# Tuning a helical minibinder against a bacterial mobilisation domain

The target was a mobilisation domain-containing protein from Campylobacterales, or possibly a single domain of it: MNRTEYLKNYKHYHYERTRKIVTFPLLTEDFEALKIRADALDMKATKLAKEVVLNFIENSPNQFMTKEQWELVQSYIRISRGIANNINQIAYKANIGEFIDVNILISALKKYEDEFRLLIAKL

The starting binder had 63 residues: NPLIILKSLYKRLKSLKKKLKKAAKKLGKSGDKKAEKAVKEVIRRIEEMIDEAEEKIEKYEKQ

Computed backbone of the complex, before any changes:
Amino acid sequence: MNRTEYLKNYKHYHYERTRKIVTFPLLTEDFEALKIRADALDMKATKLAKEVVLNFIENSPNQFMTKEQWELVQSYIRISRGIANNINQIAYKANIGEFIDVNILISALKKYEDEFRLLIAKL
Amino acid sequence: NPLIILKSLYKRLKSLKKKLKKAAKKLGKSGDKKAEKAVKEVIRRIEEMIDEAEEKIEKYEKQ
Repeated sequence: MNRTEYLKNYKHYHYERTRKIVTFPLLTEDFEALKIRADALDMKATKLAKEVVLNFIENSPNQFMTKEQWELVQSYIRISRGIANNINQIAYKANIGEFIDVNILISALKKYEDEFRLLIAKL
Repeated sequence: NPLIILKSLYKRLKSLKKKLKKAAKKLGKSGDKKAEKAVKEVIRRIEEMIDEAEEKIEKYEKQ
């Protein structure tokens, strides 16, 4: 976001006494996924995003995640994908008789285990 | 809903355990005793996490 664009957005926030504006960038592929879903519902992407946020806010307290819980879940998903890739590499190398270094998997699992226990404690 | 998250974590752990068991079997056949032992320890730790998730799920289902 350039400086001129930032200042323009800032002025809008000061004009809206009863409303606040939320602005955030999305990766192009994430925006396109949002737009596909919005088009299927015959609404603008910004409107769908607003309704998703409002539904998140209005759901029962038992369905809300804290920021900490959400960040842990996202990190957990990312680490799980990395672990799966490491396991696939180990299986491939074992099949063709190449050297296998499991220390990367062990290190990744240690972090995964720590984050899992933090997440479990907060659920 | 925490129960939905817990069930997702449980499913992911079960999937990882399954893949690790296959890798340990291949390592046993290749004769890499050190790597096989390390992967078996990883499996044991995953089993502990599965048990923890399962206990928490049961507590929520009892209410």

The site was mostly helical, with hydrophobic target residues such as Y76, I83, I87, L109, Y112, F116 and L123 alongside the charged E113 and R117. The binder met it with two helices, the first using positions 5 to 27 and the second positions 42 to 60.

All structures and outcomes here were computed, and none was confirmed by experiment. Each variant was made from, and compared with, the best design so far, called the incumbent. Mutated positions always refer to the binder.

## Variant 1

Two first-helix mutations were combined: R to W at position 12 and L to Y at position 16. R12 had rested on the target's Y76, and L16 on its I83 and Y112. Predicted binding was reduced, and the starting design stayed.

The new rings lay against the target's S80, I83, A84 and I87, while binder residues L13 and M49 lost contact with the target's Y112. The added bulk may have eased the binder off that tyrosine.

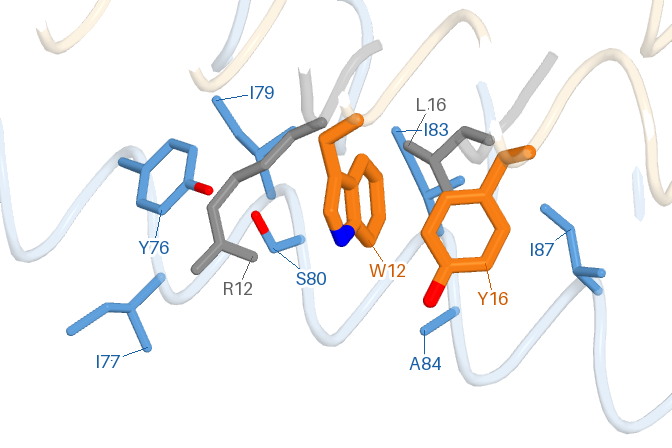
R12W and L16Y near target residues Y76, I83, A84 and I87, with old side chains gray, new ones orange and the target's blue. Throughout, dashed lines are the polar contacts of just the one model drawn; the text counts only contacts that most of the models share.

## Variant 2

The mutations were P to T at position 2 and E to I at position 52. P2 had only grazed the target's L123; E52 had packed against its F116 and formed a salt bridge with its R117. Predicted binding was essentially unchanged, so neither was kept.

T2 settled against L123, and I52 retained F116 without the salt bridge. That charge pair was apparently dispensable, or its loss was offset.

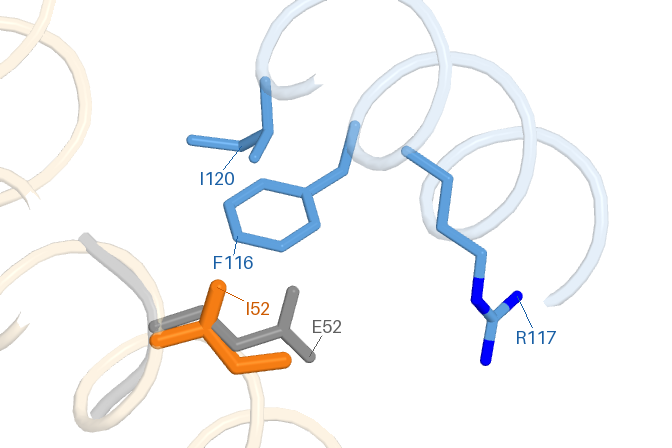
E52I beside the target's F116, R117 and I120.

## Variant 3

Y to K at position 60 replaced a ring that lay on the target's L123 and hydrogen-bonded to its backbone. The mutation was predicted to be tolerated, without displacing the incumbent.

Lysine kept the hydrogen bond but not the packing, suggesting that the ring contributed little.

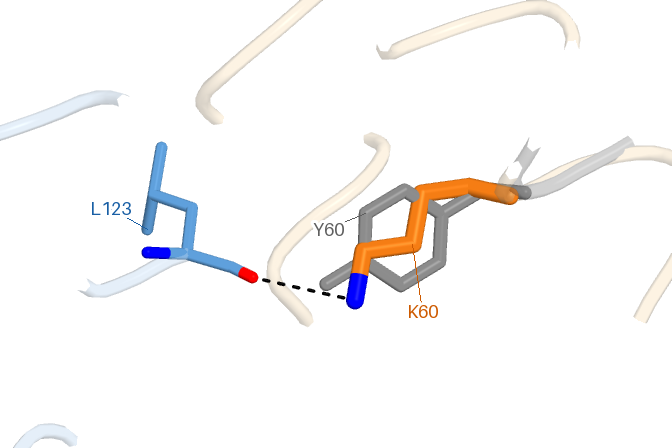
Y60K beside the target's L123, with the old binder overlaid on the new pose.

## Variant 4

This variant combined L to Q at position 13 with S to R at position 30. L13 had packed against the target's Y112 and F116, whereas S30 had no steady partner. The pair was predicted to boost binding, and the variant became the incumbent.

R30 hydrogen-bonded to the backbone of the target's K93 and E98 and lay against its G97 and I100. Q13 made only light contacts. Arginine is long enough to reach backbone carbonyls that serine cannot, which plausibly anchored this end of the helix, although neither mutation was tested alone.

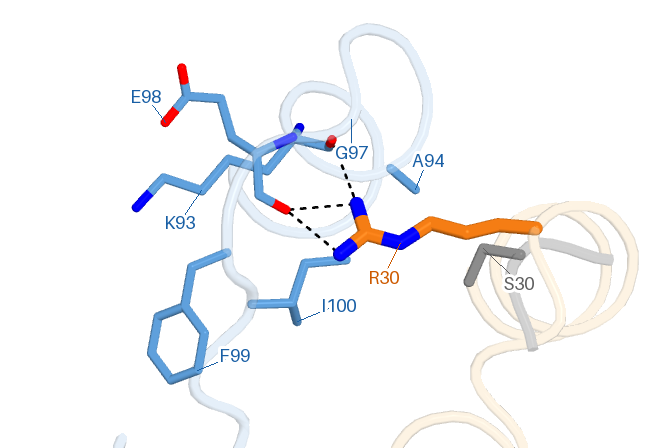
S30R among the target's K93, G97, E98 and I100.

## Variant 5

R to H at position 30 was paired with E to V at position 52. R30 had bonded to the target backbone at K93 and E98, and E52 had engaged the target's F116 and R117. Predicted binding stayed about level, and the incumbent remained.

H30 packed on the target's A94 and bonded to its backbone, while V52 kept F116. A different backbone hydrogen bond could apparently stand in for those of arginine.

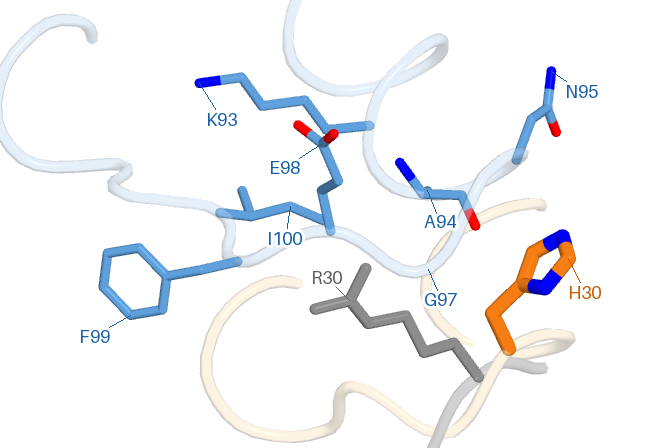
R30H near the target's K93, A94 and E98.

## Variant 6

The mutations were K to E at position 26 and M to R at position 49. K26 had leaned on the target's A91 and N95, and M49 on its Y112, E113 and F116. The variant was predicted to bind more weakly and was dropped.

E26 only brushed N95. R49 kept methionine's partners and formed a salt bridge with E113, but brought positive charge close to the target's R117. Repulsion there, or the lost packing at position 26, could have outweighed the new bridge.

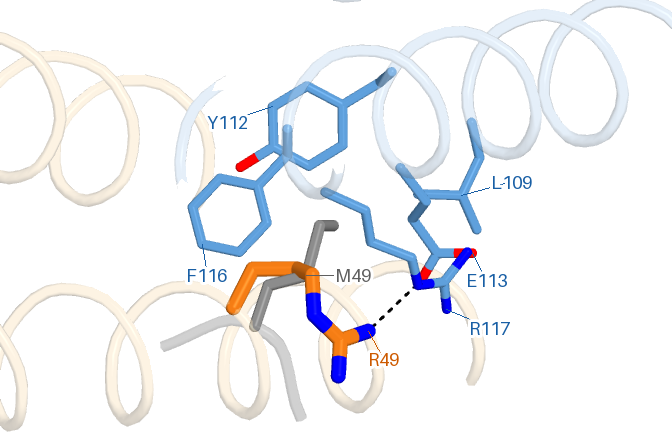
M49R beside the target's Y112, E113, F116 and R117.

## Variant 7

V to D at position 39 accompanied E to L at position 52. V39 had lightly touched the target's V102 and L105; E52 had contacted its F116 and R117. Together they were predicted to diminish binding and were discarded.

L52 retained F116, D39 barely reached L105, and the binder's I46 lost the target's L109. Since similar residues had been tolerated at position 52, the likelier cause was placing a carboxylate beside hydrophobic side chains.

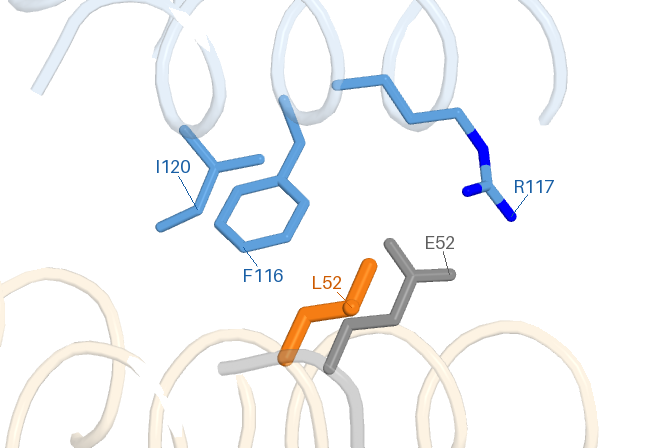
E52L beside the target's F116, R117 and I120.

## Variant 8

Q to L at position 13 restored the original residue, alongside K to Y at position 56. Q13 had skimmed the target's Y76, Y112 and F116. K56 had packed on its I120 and L123 and bonded to their backbone. The result was expected to be a weaker binder, so the incumbent stood.

L13 packed on Y112, and Y56 kept only its packing on I120. The lost hydrogen bonds may have mattered, but so may the loss of glutamine.

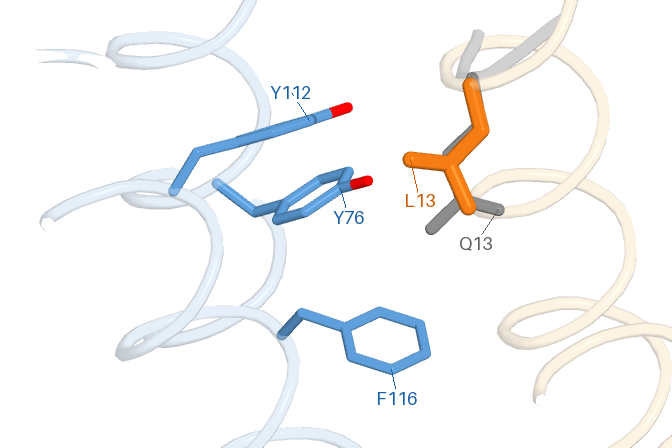
Q13L among the target's Y76, Y112 and F116.

## Variant 9

The same sites received Q to W at position 13 and K to M at position 56, replacing light contacts with the target's aromatic residues and backbone bonds to its I120 and L123. Predicted binding was greatly reduced, and both were rejected.

W13 packed on the target's Y76 and Y112 and hydrogen-bonded to Y76, while M56 kept lysine's packing without its bonds. Binder residues I4, I5 and L9 each lost a contact, so the large ring may have unseated the start of the helix.

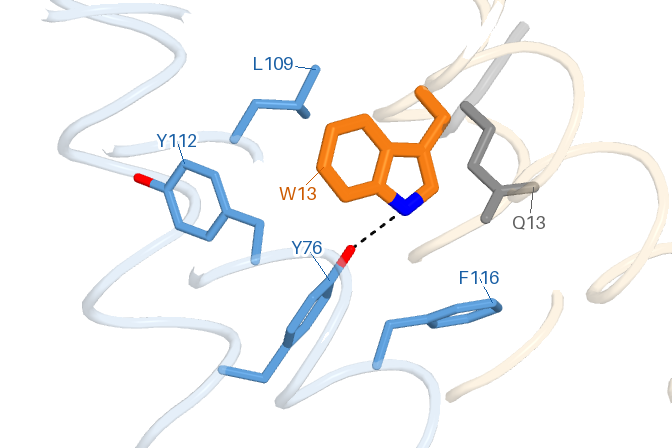
Q13W among the target's Y76, L109, Y112 and F116.

## Variant 10

L to F at position 9 was combined with L to A at position 16. L9 had contacted the target's Y76 and L119, and L16 its I83, A84 and Y112. The variant was predicted to bind far more weakly and was abandoned.

The binder shifted, with F9 against the target's Y76 and F116 and A16 against its I87 alone. Extra volume at one site and a gap at the other probably spoiled the helix's fit.

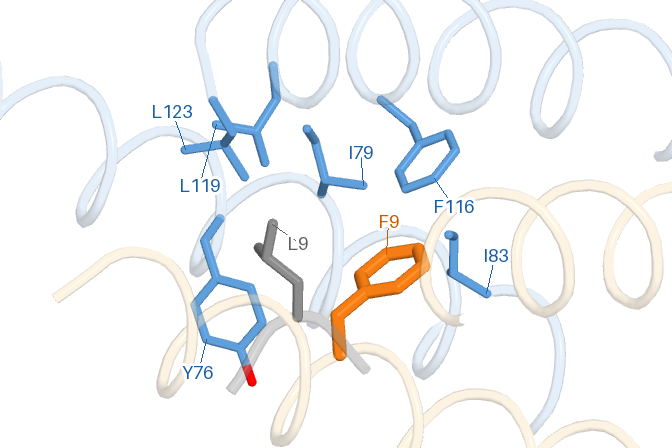
L9F near the target's Y76, F116 and L119.

## Variant 11

The mutations were R to V at position 30 and M to P at position 49. R30 had held the target backbone at K93 and E98, and M49 had covered the target's Y112, E113 and F116. This combination was predicted to be severely damaging and was not kept.

No reliable binding arrangement emerged, leaving no contacts to interpret. Proline tends to break helices, and valine's side chain cannot form hydrogen bonds, so both could have contributed.

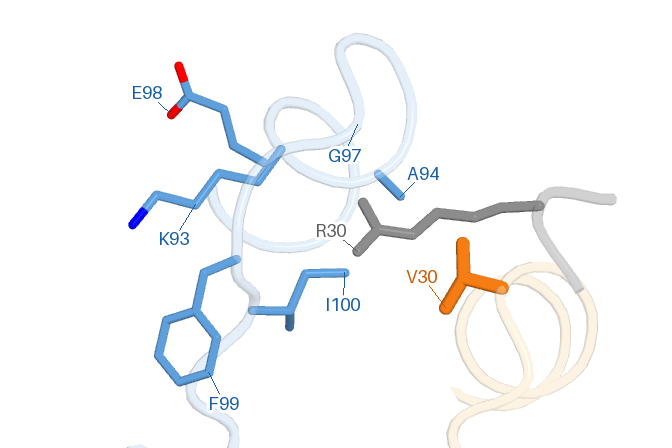
R30V with the target's K93, G97, E98 and I100.

## Variant 12

E to D at position 48 altered a residue with no steady target contact, while M to W at position 49 replaced one lying on the target's Y112, E113 and F116. Predicted binding fell, leaving the incumbent in place.

D48 remained unengaged, and W49 kept all of methionine's partners and added the target's L109. These contacts did not explain the decline.

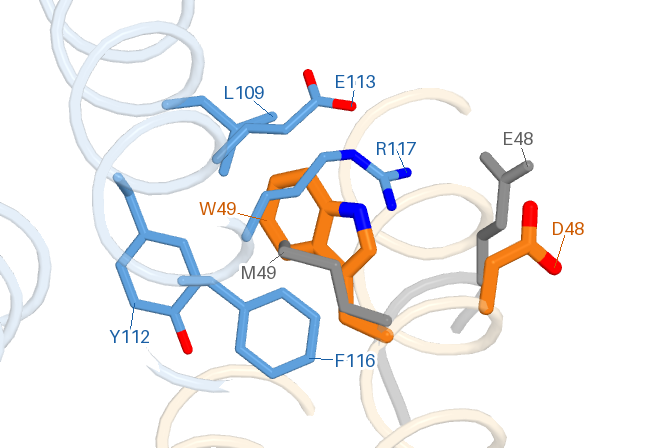
M49W and E48D with the target's L109, Y112, E113 and F116.

## Variant 13

V to A at position 42 was paired with K to E at position 59. V42 had packed against the target's L105 and L109, and K59 had no regular partner. The variant was predicted to bind more tightly and became the new incumbent.

A42 barely met the two leucines, and E59 stayed clear of the target. However, the binder's R45 gained packing on the target's E113, and its I46 on Y112. A smaller side chain may have let the second helix settle closer, though the charge reversal could also have helped.

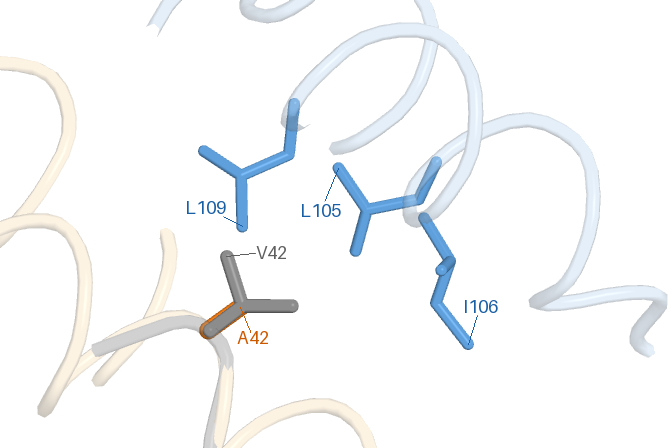
V42A beside the target's L105, I106 and L109.

## Variant 14

The mutations were L to A at position 16 and K to L at position 56. L16 had packed on the target's I83, A84 and Y112, and K56 by now only on its I120. They were predicted to diminish binding and were set aside.

L56 preserved the I120 contact, but A16 merely grazed the target's I87. The loss of leucine's hydrophobic packing at position 16 was the more likely cause.

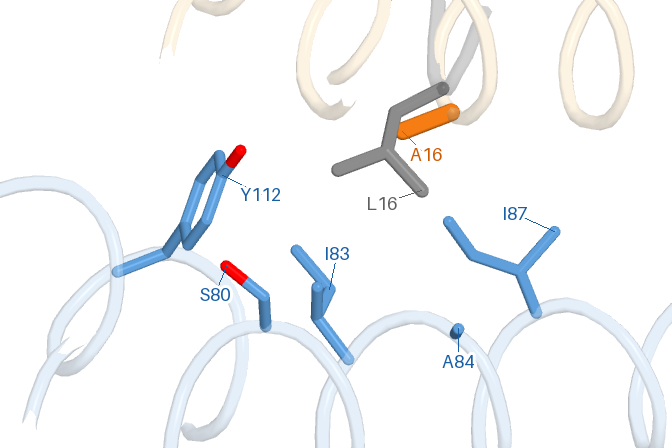
L16A near the target's I83, A84, I87 and Y112.

## Variant 15

N to I at position 1 came with R to W at position 45. N1 had brushed the target's F64; R45 had packed on its L109 and E113 and formed a salt bridge with the latter. Predicted binding was reduced, and neither was retained.

I1 was similarly peripheral. W45 lay on the target's L109 and K110 but lost E113, which now had the binder's E48 nearby. Removing the positive charge probably left these acidic groups unbalanced.

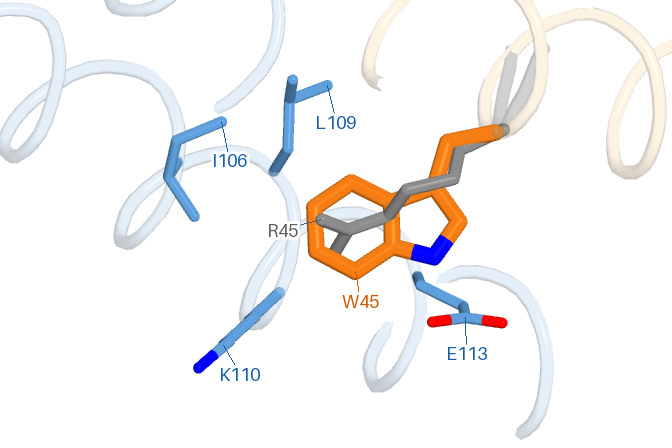
R45W beside the target's L109, K110 and E113.

## Variant 16

This variant carried P to K at position 2 and M to D at position 49. P2 had rested on the target's L123, and M49 on its Y112, E113 and F116. It was expected to be a weaker binder, so the incumbent held.

K2 kept L123. D49 retained F116 and formed a salt bridge with the target's R117, but lost Y112 and sat near the like-charged E113. With opposite charges flanking this site, either sign apparently met repulsion.

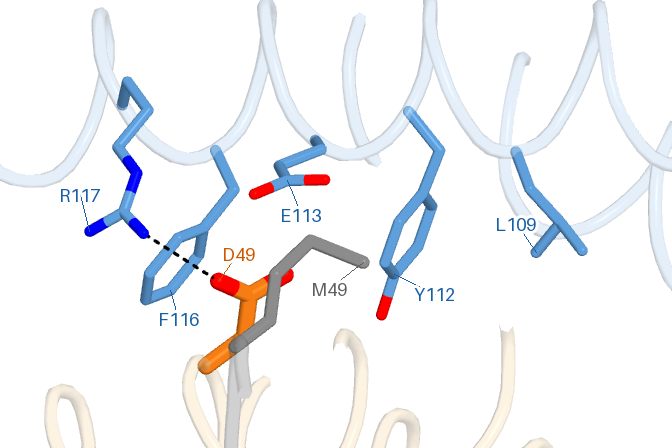
D49 in place of M49, beside the target's Y112, E113, F116 and R117.

## Variant 17

L to A at position 9 shortened a side chain that had packed on the target's Y76 and L119. The mutation was predicted to be advantageous, and the variant took over as incumbent.

A9 contacted the target's Y76 and F116, while the binder's I5 gained L119 and its Q13 gained Y112. Some packing farther along the helix was lost. This single mutation suggested that leucine had been too large for the snuggest fit, consistent with the poor outcome of the phenylalanine variant.

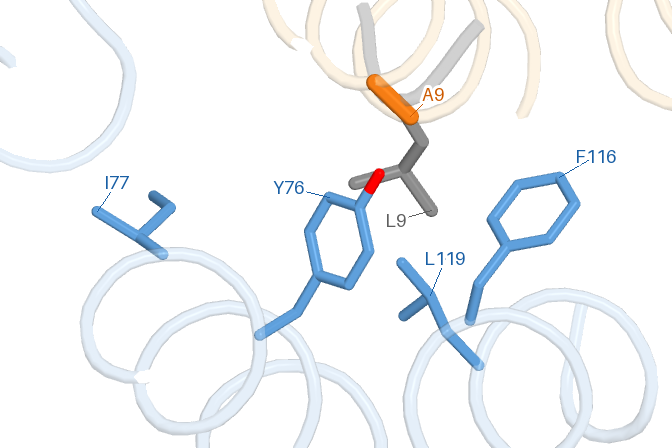
L9A near the target's Y76, F116 and L119.

## Variant 18

R to M at position 45 and E to A at position 52 replaced residues that had formed salt bridges with the target's E113 and R117 and packed on its L109 and F116. Predicted binding declined, and the pair was discarded.

M45 lay on the target's L109 and K110, and A52 scarcely reached F116. Losing the E113 bridge again seemed costly, although thinner packing at position 52 may have contributed.

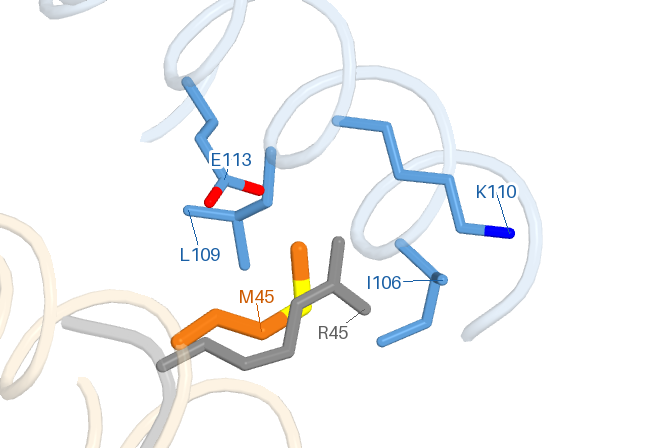
R45M beside the target's L109, K110 and E113.

## Variant 19

Y to F at position 60 removed the hydroxyl from a residue that now only skimmed the target's L123. Predicted binding was effectively unchanged, and tyrosine stayed.

F60 packed on L123 without evident benefit, again suggesting a permissive position.

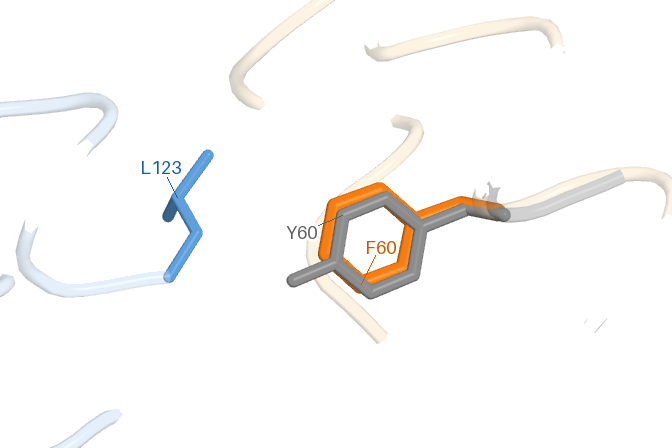
Y60F beside the target's L123.

## The final design

Variant 17 was the best overall, with a confidently modelled interface and far stronger predicted binding than the start. It carried L9A, L13Q, S30R, V42A and K59E: NPLIILKSAYKRQKSLKKKLKKAAKKLGKRGDKKAEKAVKEAIRRIEEMIDEAEEKIEEYEKQ

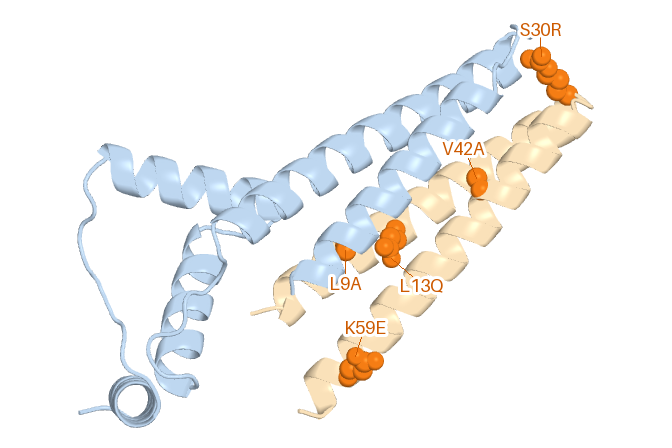
The final complex, with the target pale blue, the binder pale orange and side chains that differ from the start as orange spheres.

## What the target wanted

The predictions favored a close fit between helices over added bulk. On the binder's first helix, that meant alanine at position 9 against the target's Y76 and F116, glutamine at 13 bonding to Y76, and leucine at 16 on I83, A84 and Y112. Position 30 suited a side chain able to hydrogen-bond to the target backbone around K93 to E98.

On the second helix, they favored a small residue at 42, arginine at 45 opposite the target's E113, and flexible, uncharged methionine at 49 across Y112 and F116. Position 52 accepted glutamate, isoleucine or valine against F116, and position 60 was forgiving.

Most of these preferences were inferred from paired mutations. With that caution, the predictions argued against large rings at 9, 13, 16 and 49, alanine at 16, charge or proline at 49, aspartate at 39, and loss of the positive charge at 45.